Tuning a nanobody against a bacterial calcium-binding protein

This site poses a mixed chemical problem. Nonpolar side chains on its loops and strands lie beside helices rich in arginine and acidic residues, so a binder has to cover greasy surface while accommodating charges of both signs.

The target sequence: MIDEAVVDCYNESEQAMGLFTMIEESLSLPFPITIFGVQVTVEAVRQNDTGEVVAVCTRGRERQNIPIVDLPLPTPRPKGAEWIEAYRRWARGR

The starting nanobody (VHH): QVQLVESGGGLVQAGGSLRLSCTASGYTSDIRLMAWYRQAPGKERELVAAIFYGGITIYADSVKGRFTISRDNTKNTVSLQMDSLKPEDTAVYYCNAMRIGPDTGEPTQFWGQGTQVTVSS

Structure prediction before any mutation:
């Protein structure tokens, strides 16, 4: 999965963008998660100014970008979550 | 196995301040989220404040502007500065840490034993 996402990528910035693209294409959005006993909705994924993949999370009118590596995944996992797992492995190995 | 040790609780007069501290030990890699909860007599445990590894914070509405959460990732310590304390803040305060599975994203939570905070009128 990581290898598929980074085919023809020459640096970490291009690799992160490849993994983001696979997440964006594959992840079923929106989905709920529970953080600290509070349900929030993951509405979208983006890359921030440093190239990290973040989840756009909302509760009511509040919005917060949470690094995807910090995101607790629900059970059952949303469709496409395997690409989040691939991103986590890539981020840990760098 | 992760152990959490809280400190800093006690008795304080309304309007006063306390600082709670919690240190995680054991297998602490992949602890991404830390939090303080509280439970008053006869009530359910509720989130007070939480902090992500990178410093993003969440506060219960009832404590916004009065409480400040912070963490030291090198010491695996989370602190809660509690200012302008009210009698309704009286509760047992619990430290919580959440490990996020490095491959799966599966959350696992760990709890401290709690520290009593009592605010007298």
């Amino acid at each position: 999965m990581i290898d598929e996402a980074v085919v023809d990528c020459y640096n970490e910035s291009e690799q992160a963008m490849g993994l983001f693209t696979m997440i964006e294409e594959s992840l079923s959005l929106p989905f709920p998660i529970t953080i600290f006993g509070v349900q929030v909705t993951v509405e979208a994924v983006r890359q921030n100014d440093t190239g990290e993949v973040v989840a756009v999370c909302t509760r009511g009118r509040e919005r917060q970008n949470i690094p995807i590596v910090d995101l607790p995944l629900p059970t059952p996992r949303p469709k496409g979550a395997e690409w989040i797992e691939a991103y986590r492995r890539w981020a840990r190995g760098r | 196995q992760v152990q959490l040790v809280e400190s800093g609780g006690g008795l304080v007069q309304a309007g006063g301040s306390l600082r709670l501290s919690c240190t995680a030990s054991g297998y602490t890699s992949d602890i991404r989220l830390m939090a303080w909860y509280r439970q008053a007599p006869g009530k359910e445990r509720e989130l007070v404040a939480a902090i992500f590894y990178g410093g993003i914070t969440i506060y219960a509405d009832s404590v916004k502007g009065r409480f400040t959460i912070s963490r030291d990732n090198t010491k695996n310590t989370v602190s809660l500065q509690m200012d302008s304390l009210k009698p309704e803040d009286t509760a047992v305060y619990y430290c919580n840490a959440m490990r996020i599975g490095p491959d799966t994203g599966e959350p696992t939570q760990f709890w401290g034993q709690g520290t009593q905070v009592t605010v007298s009128s």

All structures and outcomes here come from computation, not experiment. Numbering runs sequentially along each chain, with no antibody scheme. Each trial makes one or more replacements in the incumbent, the best binder so far.

At the start, the binder's L33, A35, Y37, L47 and A50 surround target F36. CDR1 pairs R32 with target D70, CDR2 lies against target I35, Q64 and I66, and CDR3 reaches past target P72 to the helix bearing R89 and R92.

Trial 1 is T104L in CDR3, where threonine only grazes target L73 and E85. With this replacement, the target is predicted to find the binder a tighter partner. Leucine rests against target R77, A81 and E85, probably covering alanine and the nonpolar stems of the charged residues. Nearby contacts shift, and the salt bridge to target R92 passes from binder D103 to D30. T104L is carried forward.

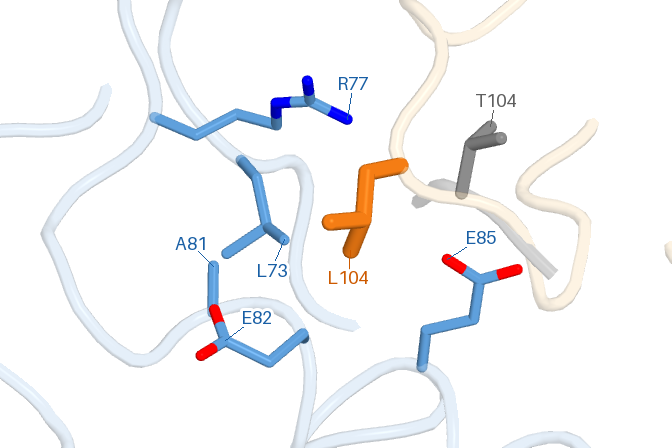
T104L with target L73, R77, A81 and E85, showing the old side chain in gray, the new in orange and the target in blue. Here and below, any dashes link polar atoms that lie close in one sampled model; only those that persist from model to model count as bonds in the text.

Trial 2 is A35V/I100R/D103W. In CDR1, A35 touches target F36; in CDR3, I100 touches target D70 and P72, while D103 has a backbone hydrogen bond with target R88. Relative to the incumbent, the set greatly weakens the predicted association. No reliable binding arrangement emerges. All three side chains grow, so crowding is plausible, but none can be singled out.

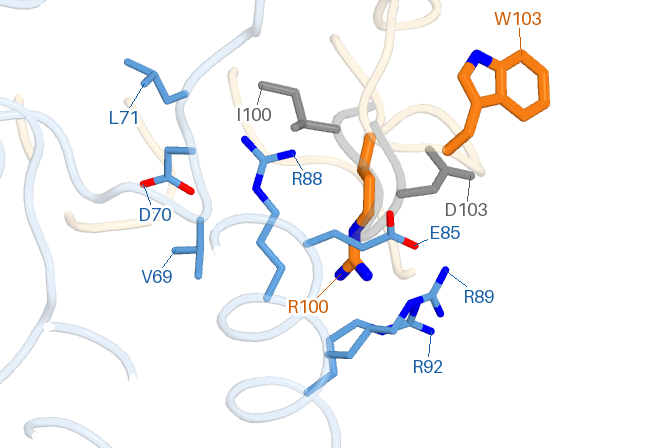
I100R and D103W, overlaid on the incumbent's pose, with target D70, E85, R88 and R92.

Trial 3 is D30G/A35P/I56V. D30 pairs with target R92, A35 touches target F36, and I56 in CDR2 brushes target Q64, N65 and P67. The modeled complex suggests much looser binding. Proline still meets F36 and valine packs against P67, but glycine holds no lasting contact. The missing salt bridge may contribute, as may proline's disturbance of the backbone.

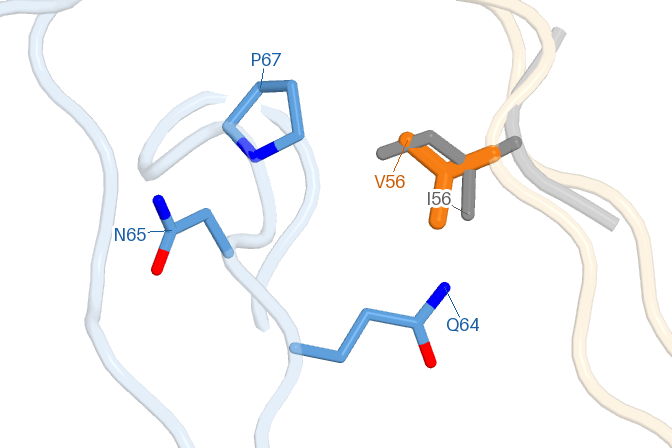
I56V with target Q64, N65 and P67.

Trial 4, L104D, replaces the leucine lying on target R77, A81 and E85. When it is introduced, predicted binding declines. Aspartate gives up that packing for a backbone hydrogen bond with target R88. A short carboxylate probably covers the patch poorly and may be repelled by E85.

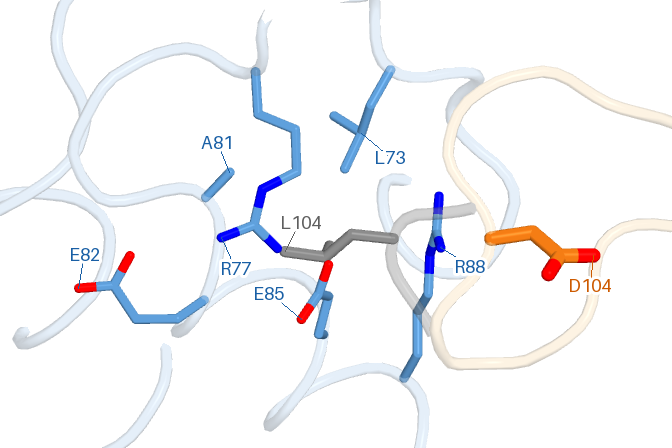
L104D with target R77, A81, E85 and R88.

Trial 5 is I56V/P102V/L104T. I56 skims target Q64, N65 and P67, P102 in CDR3 sits against target R88, R89 and R92, and L104 covers target R77, A81 and E85. The target is expected to find this variant a far looser partner. V56 meets Q64, V102 keeps only R92, and threonine hardly reaches its patch. The reversal at 104 fits trial 1, though the other replacements may add to the loss.

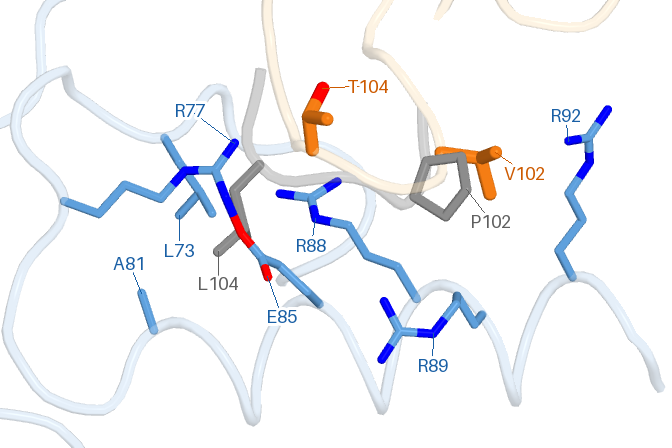
P102V and L104T with target R77, A81, E85, R88, R89 and R92.

Trial 6 is R32Y in CDR1, where arginine lies against target V69 and D70 and forms a salt bridge with the latter. This replacement sharply weakens the computed association, and the binder has no dependable placement. Tyrosine is uncharged, which suggests that the ion pair helps anchor the complex.

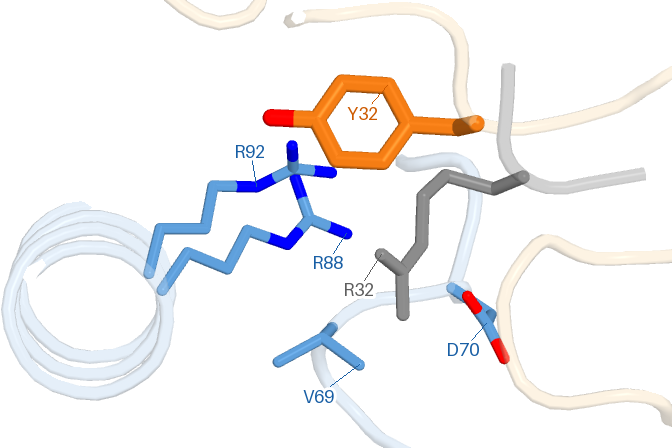
R32Y with target V69, D70, R88 and R92.

Trial 7 is R32L/L33R/E106I. R32 pairs with target D70, neighboring L33 touches target F36 and D70, and E106 in CDR3 hydrogen-bonds to target T75. The model points to much looser binding, with no trustworthy pose. Shifting the arginine along by one residue does not appear to preserve its role, although the loss of leucine or glutamate could also matter.

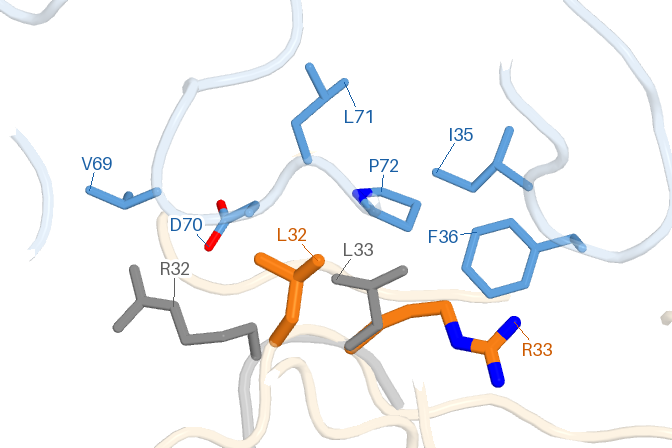
R32L and L33R, overlaid on the incumbent's pose, with target F36, V69, D70 and P72.

Trial 8, P102R, replaces the proline nestled against target R88, R89 and R92. With it in place, predicted binding drops. Arginine still contacts R89 and R92 but brings its positive charge close to R89. Repulsion is a likely cause, and the loop may also miss proline's rigidity.

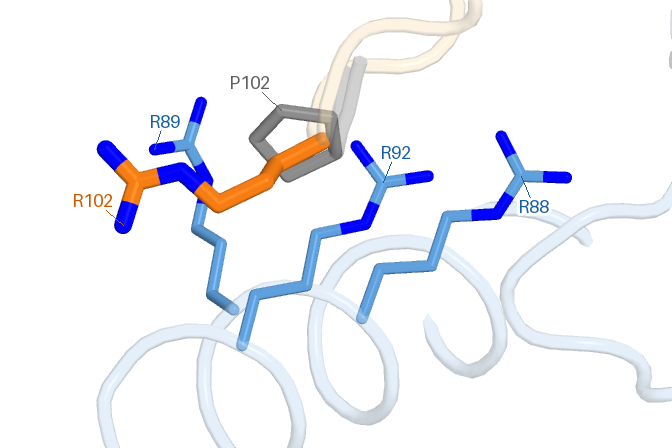
P102R with target R88, R89 and R92.

Trial 9 is L104N, again replacing the leucine on target R77, A81 and E85. The target is predicted to find this binder a looser partner. Asparagine touches target L73 and A81 and hydrogen-bonds to the A81 backbone, but loses R77 and E85. Since a neutral amide also falls short, aspartate's charge was probably not the whole problem: nonpolar coverage seems to count here.

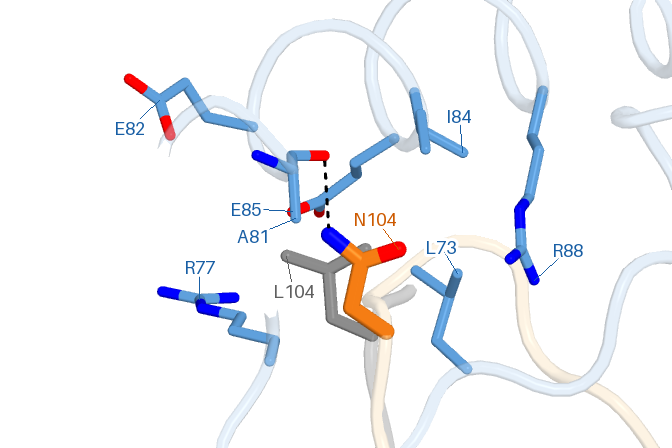
L104N with target L73, R77, A81 and E85.

Trial 10 is I56Q in CDR2, where isoleucine makes only glancing contact with target Q64, N65 and P67. Relative to the incumbent, it strengthens the predicted association. Glutamine lies along target Q64, N65 and I66 and hydrogen-bonds to the N65 backbone. Binder G54 and T57 also gain backbone hydrogen bonds, with target D70 and Q64 respectively. A slender, flexible amide seems to suit this strand's exposed polar groups. I56Q joins T104L in the incumbent.

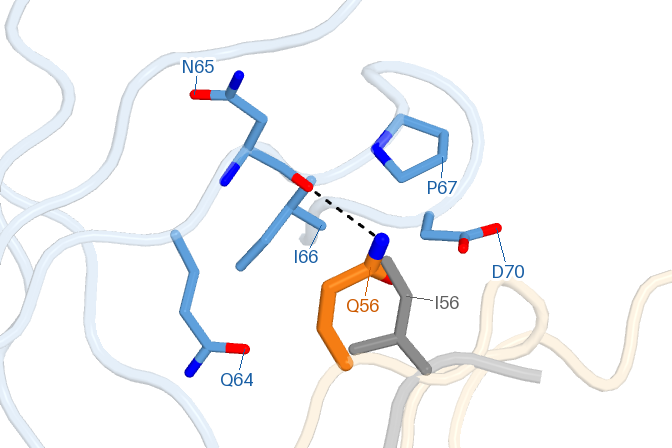
I56Q with target Q64, N65, I66 and P67.

Trial 11 is I58R/G101N/L104M. I58 in CDR2 touches target I35, G101 in CDR3 grazes target R88, and L104 occupies its helical patch. The modeled complex indicates far looser binding. Arginine only skims target E62 and Q64, asparagine only skims target R88 and R92, and methionine finds no stable contact. Losing the packing at 58 and 104 is a plausible cause, but the effects cannot be separated.

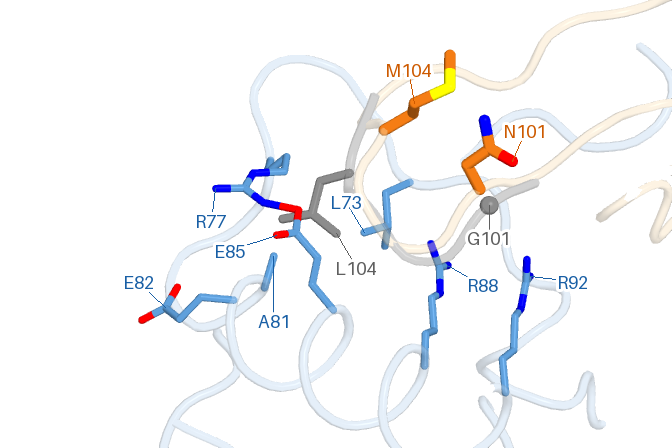
L104M and G101N with target R77, A81, E85, R88 and R92.

Trial 12, I58F, replaces the isoleucine resting on target I35. When it is introduced, computed binding declines. The ring comes near target I35, V40, R59, Q64 and I66 without settling against any, and binder M98 loses target F36. Shape probably matters here as well as hydrophobicity.

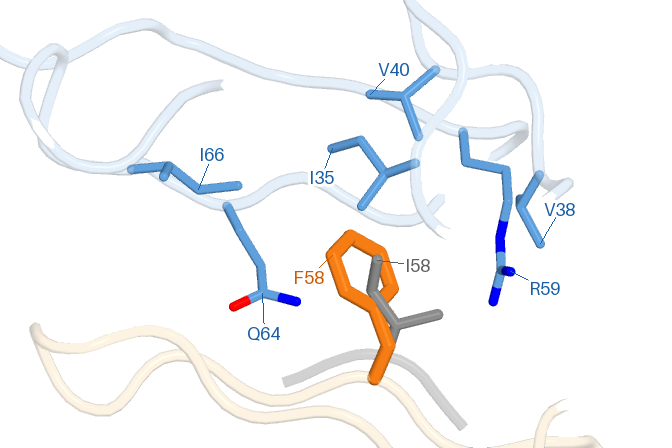
I58F with target I35, V40, R59, Q64 and I66.

Trial 13 is D30G alone, replacing the CDR1 aspartate paired with target R92. The target is expected to find this variant a looser partner. Glycine barely reaches R92, and binder F52 and G54 lose contact with target D70. This supports a role for the salt bridge, though added loop flexibility could contribute.

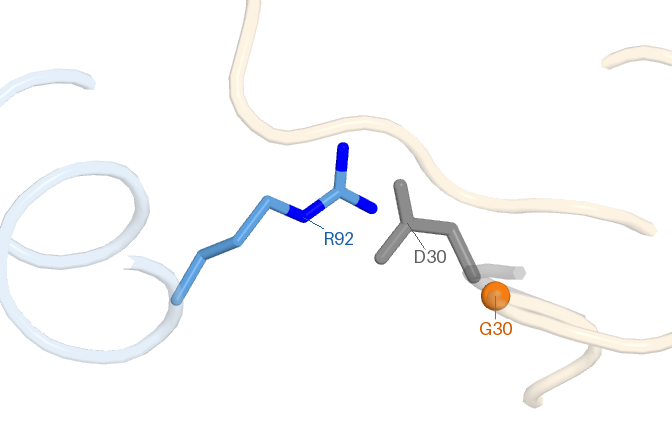
D30G with target R92.

Trial 14 is D103R in CDR3, where aspartate lightly touches target E85, R88 and R89. It weakens the predicted association. Arginine packs against E85 but sits close to R89, and binder E106 loses its hydrogen bond to target T75. As at 102, positive charge seems unwelcome beside this helix.

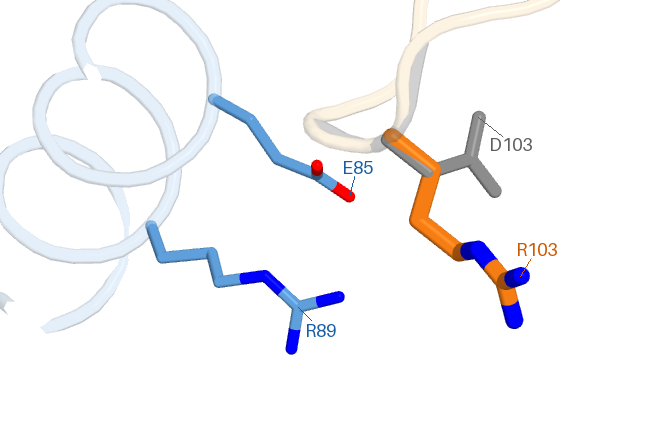
D103R with target E85 and R89.

Trial 15, Q56Y, replaces the glutamine that lies along target Q64, N65 and I66 and bonds to the N65 backbone. The model suggests that it loosens binding greatly. Tyrosine touches and hydrogen-bonds to Q64 alone, and the backbone bonds from binder G54 and T57 disappear. The rigid ring probably keeps CDR2 from seating as it does with glutamine.

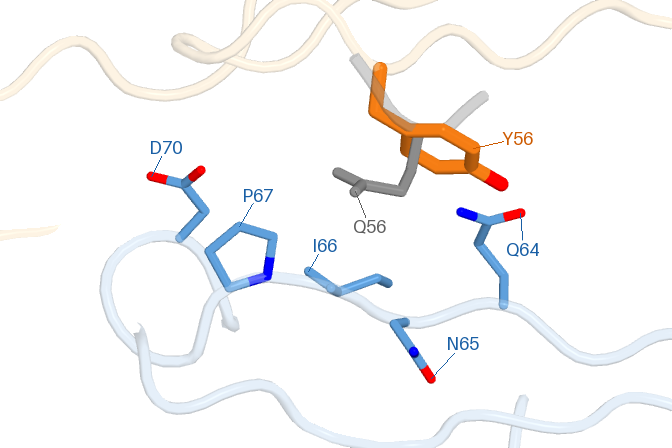
Q56Y with target Q64, N65, I66 and D70.

Trial 16 is R32I, replacing the arginine paired with target D70. Once it is introduced, predicted binding falls steeply, and no credible pose remains. Aromatic and aliphatic substitutes have now each had this effect alone, so arginine's charge and reach are probably what this position supplies.

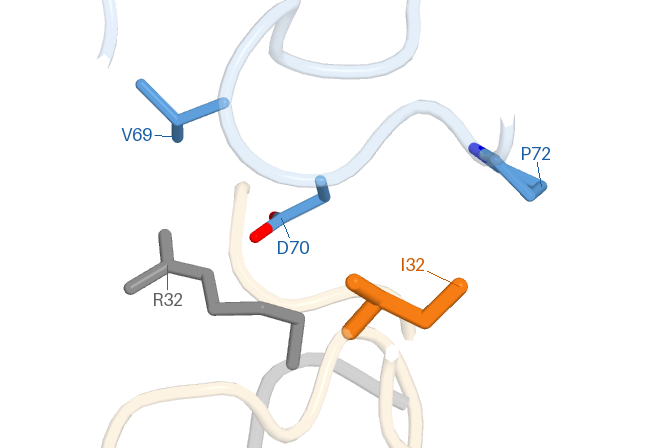
R32I with target V69, D70 and P72.

Trial 17 is D30W/M98W/L104H. D30 pairs with target R92, M98 in CDR3 touches target F36 and P72, and L104 covers target R77, A81 and E85. The target is predicted to find this a much looser partner. W30 leans on R92 without an ion pair, W98 only grazes F36, and histidine only grazes R77 and E85. The rings seem to fit poorly, though the share of each is unknown.

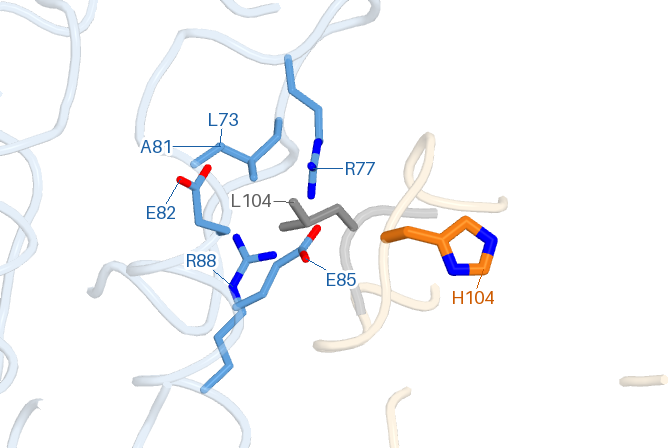
L104H with target R77, A81, E85 and R88.

Trial 18 is Y53F/N96R/I100V. Y53 in CDR2 has a backbone hydrogen bond with target D70; in CDR3, N96 brushes target F36 and I100 touches target P72. Relative to the incumbent, the set strengthens the computed association. F53 barely meets D70, but R96 packs against F36, and V100 keeps P72 while gaining a backbone hydrogen bond with target R92. Binder Y37 and G101 gain hydrogen bonds involving target F36 and R88, although binder R32 now sits near the like-charged R92. Better seating of CDR3 may explain the gain, but no replacement can claim it alone. All three are kept.

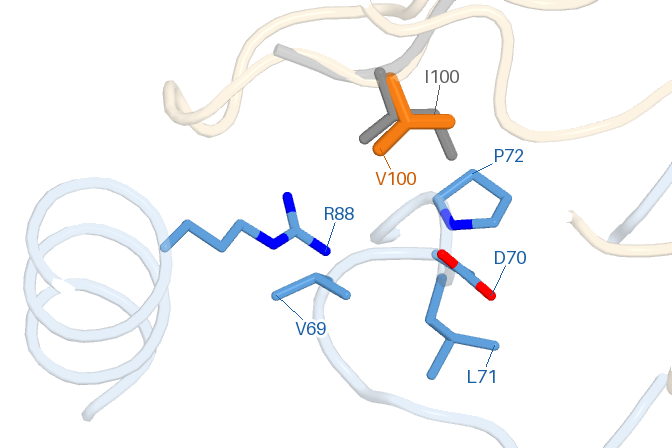
I100V with target V69, D70, P72 and R88.

The best design overall carries Y53F/I56Q/N96R/I100V/T104L. It has a confidently modeled interface and is predicted to bind far better than the start.

Its sequence: QVQLVESGGGLVQAGGSLRLSCTASGYTSDIRLMAWYRQAPGKERELVAAIFFGGQTIYADSVKGRFTISRDNTKNTVSLQMDSLKPEDTAVYYCRAMRVGPDLGEPTQFWGQGTQVTVSS

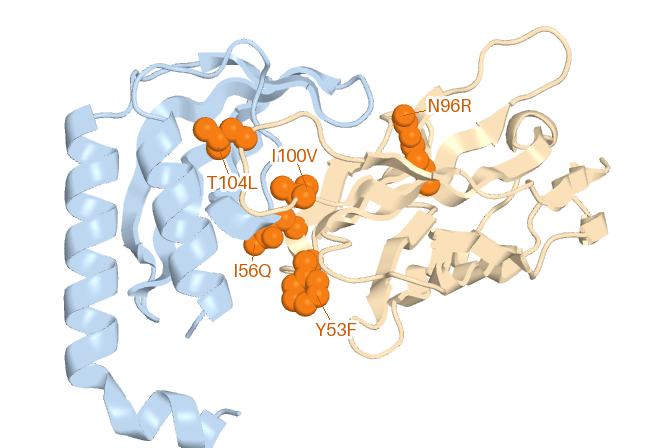
The whole final complex, with the target pale blue, the binder pale orange and side chains that differ from the start as orange spheres.

For this target, the predictions favor a binder that encloses target F36, here with L33, A35, Y37, L47, A50, R96 and M98, and covers target I35 and P72 with nonpolar side chains such as F52, I58 and V100. Most of those binder positions were never varied alone, so their case rests mainly on contacts. Single replacements give firmer support to arginine at binder 32 for target D70, aspartate at 30 for target R92, glutamine at 56 for the strand around target N65, and leucine at 104 for the patch around target A81. Proline at 102 appears to suit the target's arginine-rich helix.

The predictions argue against uncharged substitutes at binder 30 or 32, aromatic rings at 56 or 58, short polar side chains at 104, and positive charge at 102 or 103 next to target R89.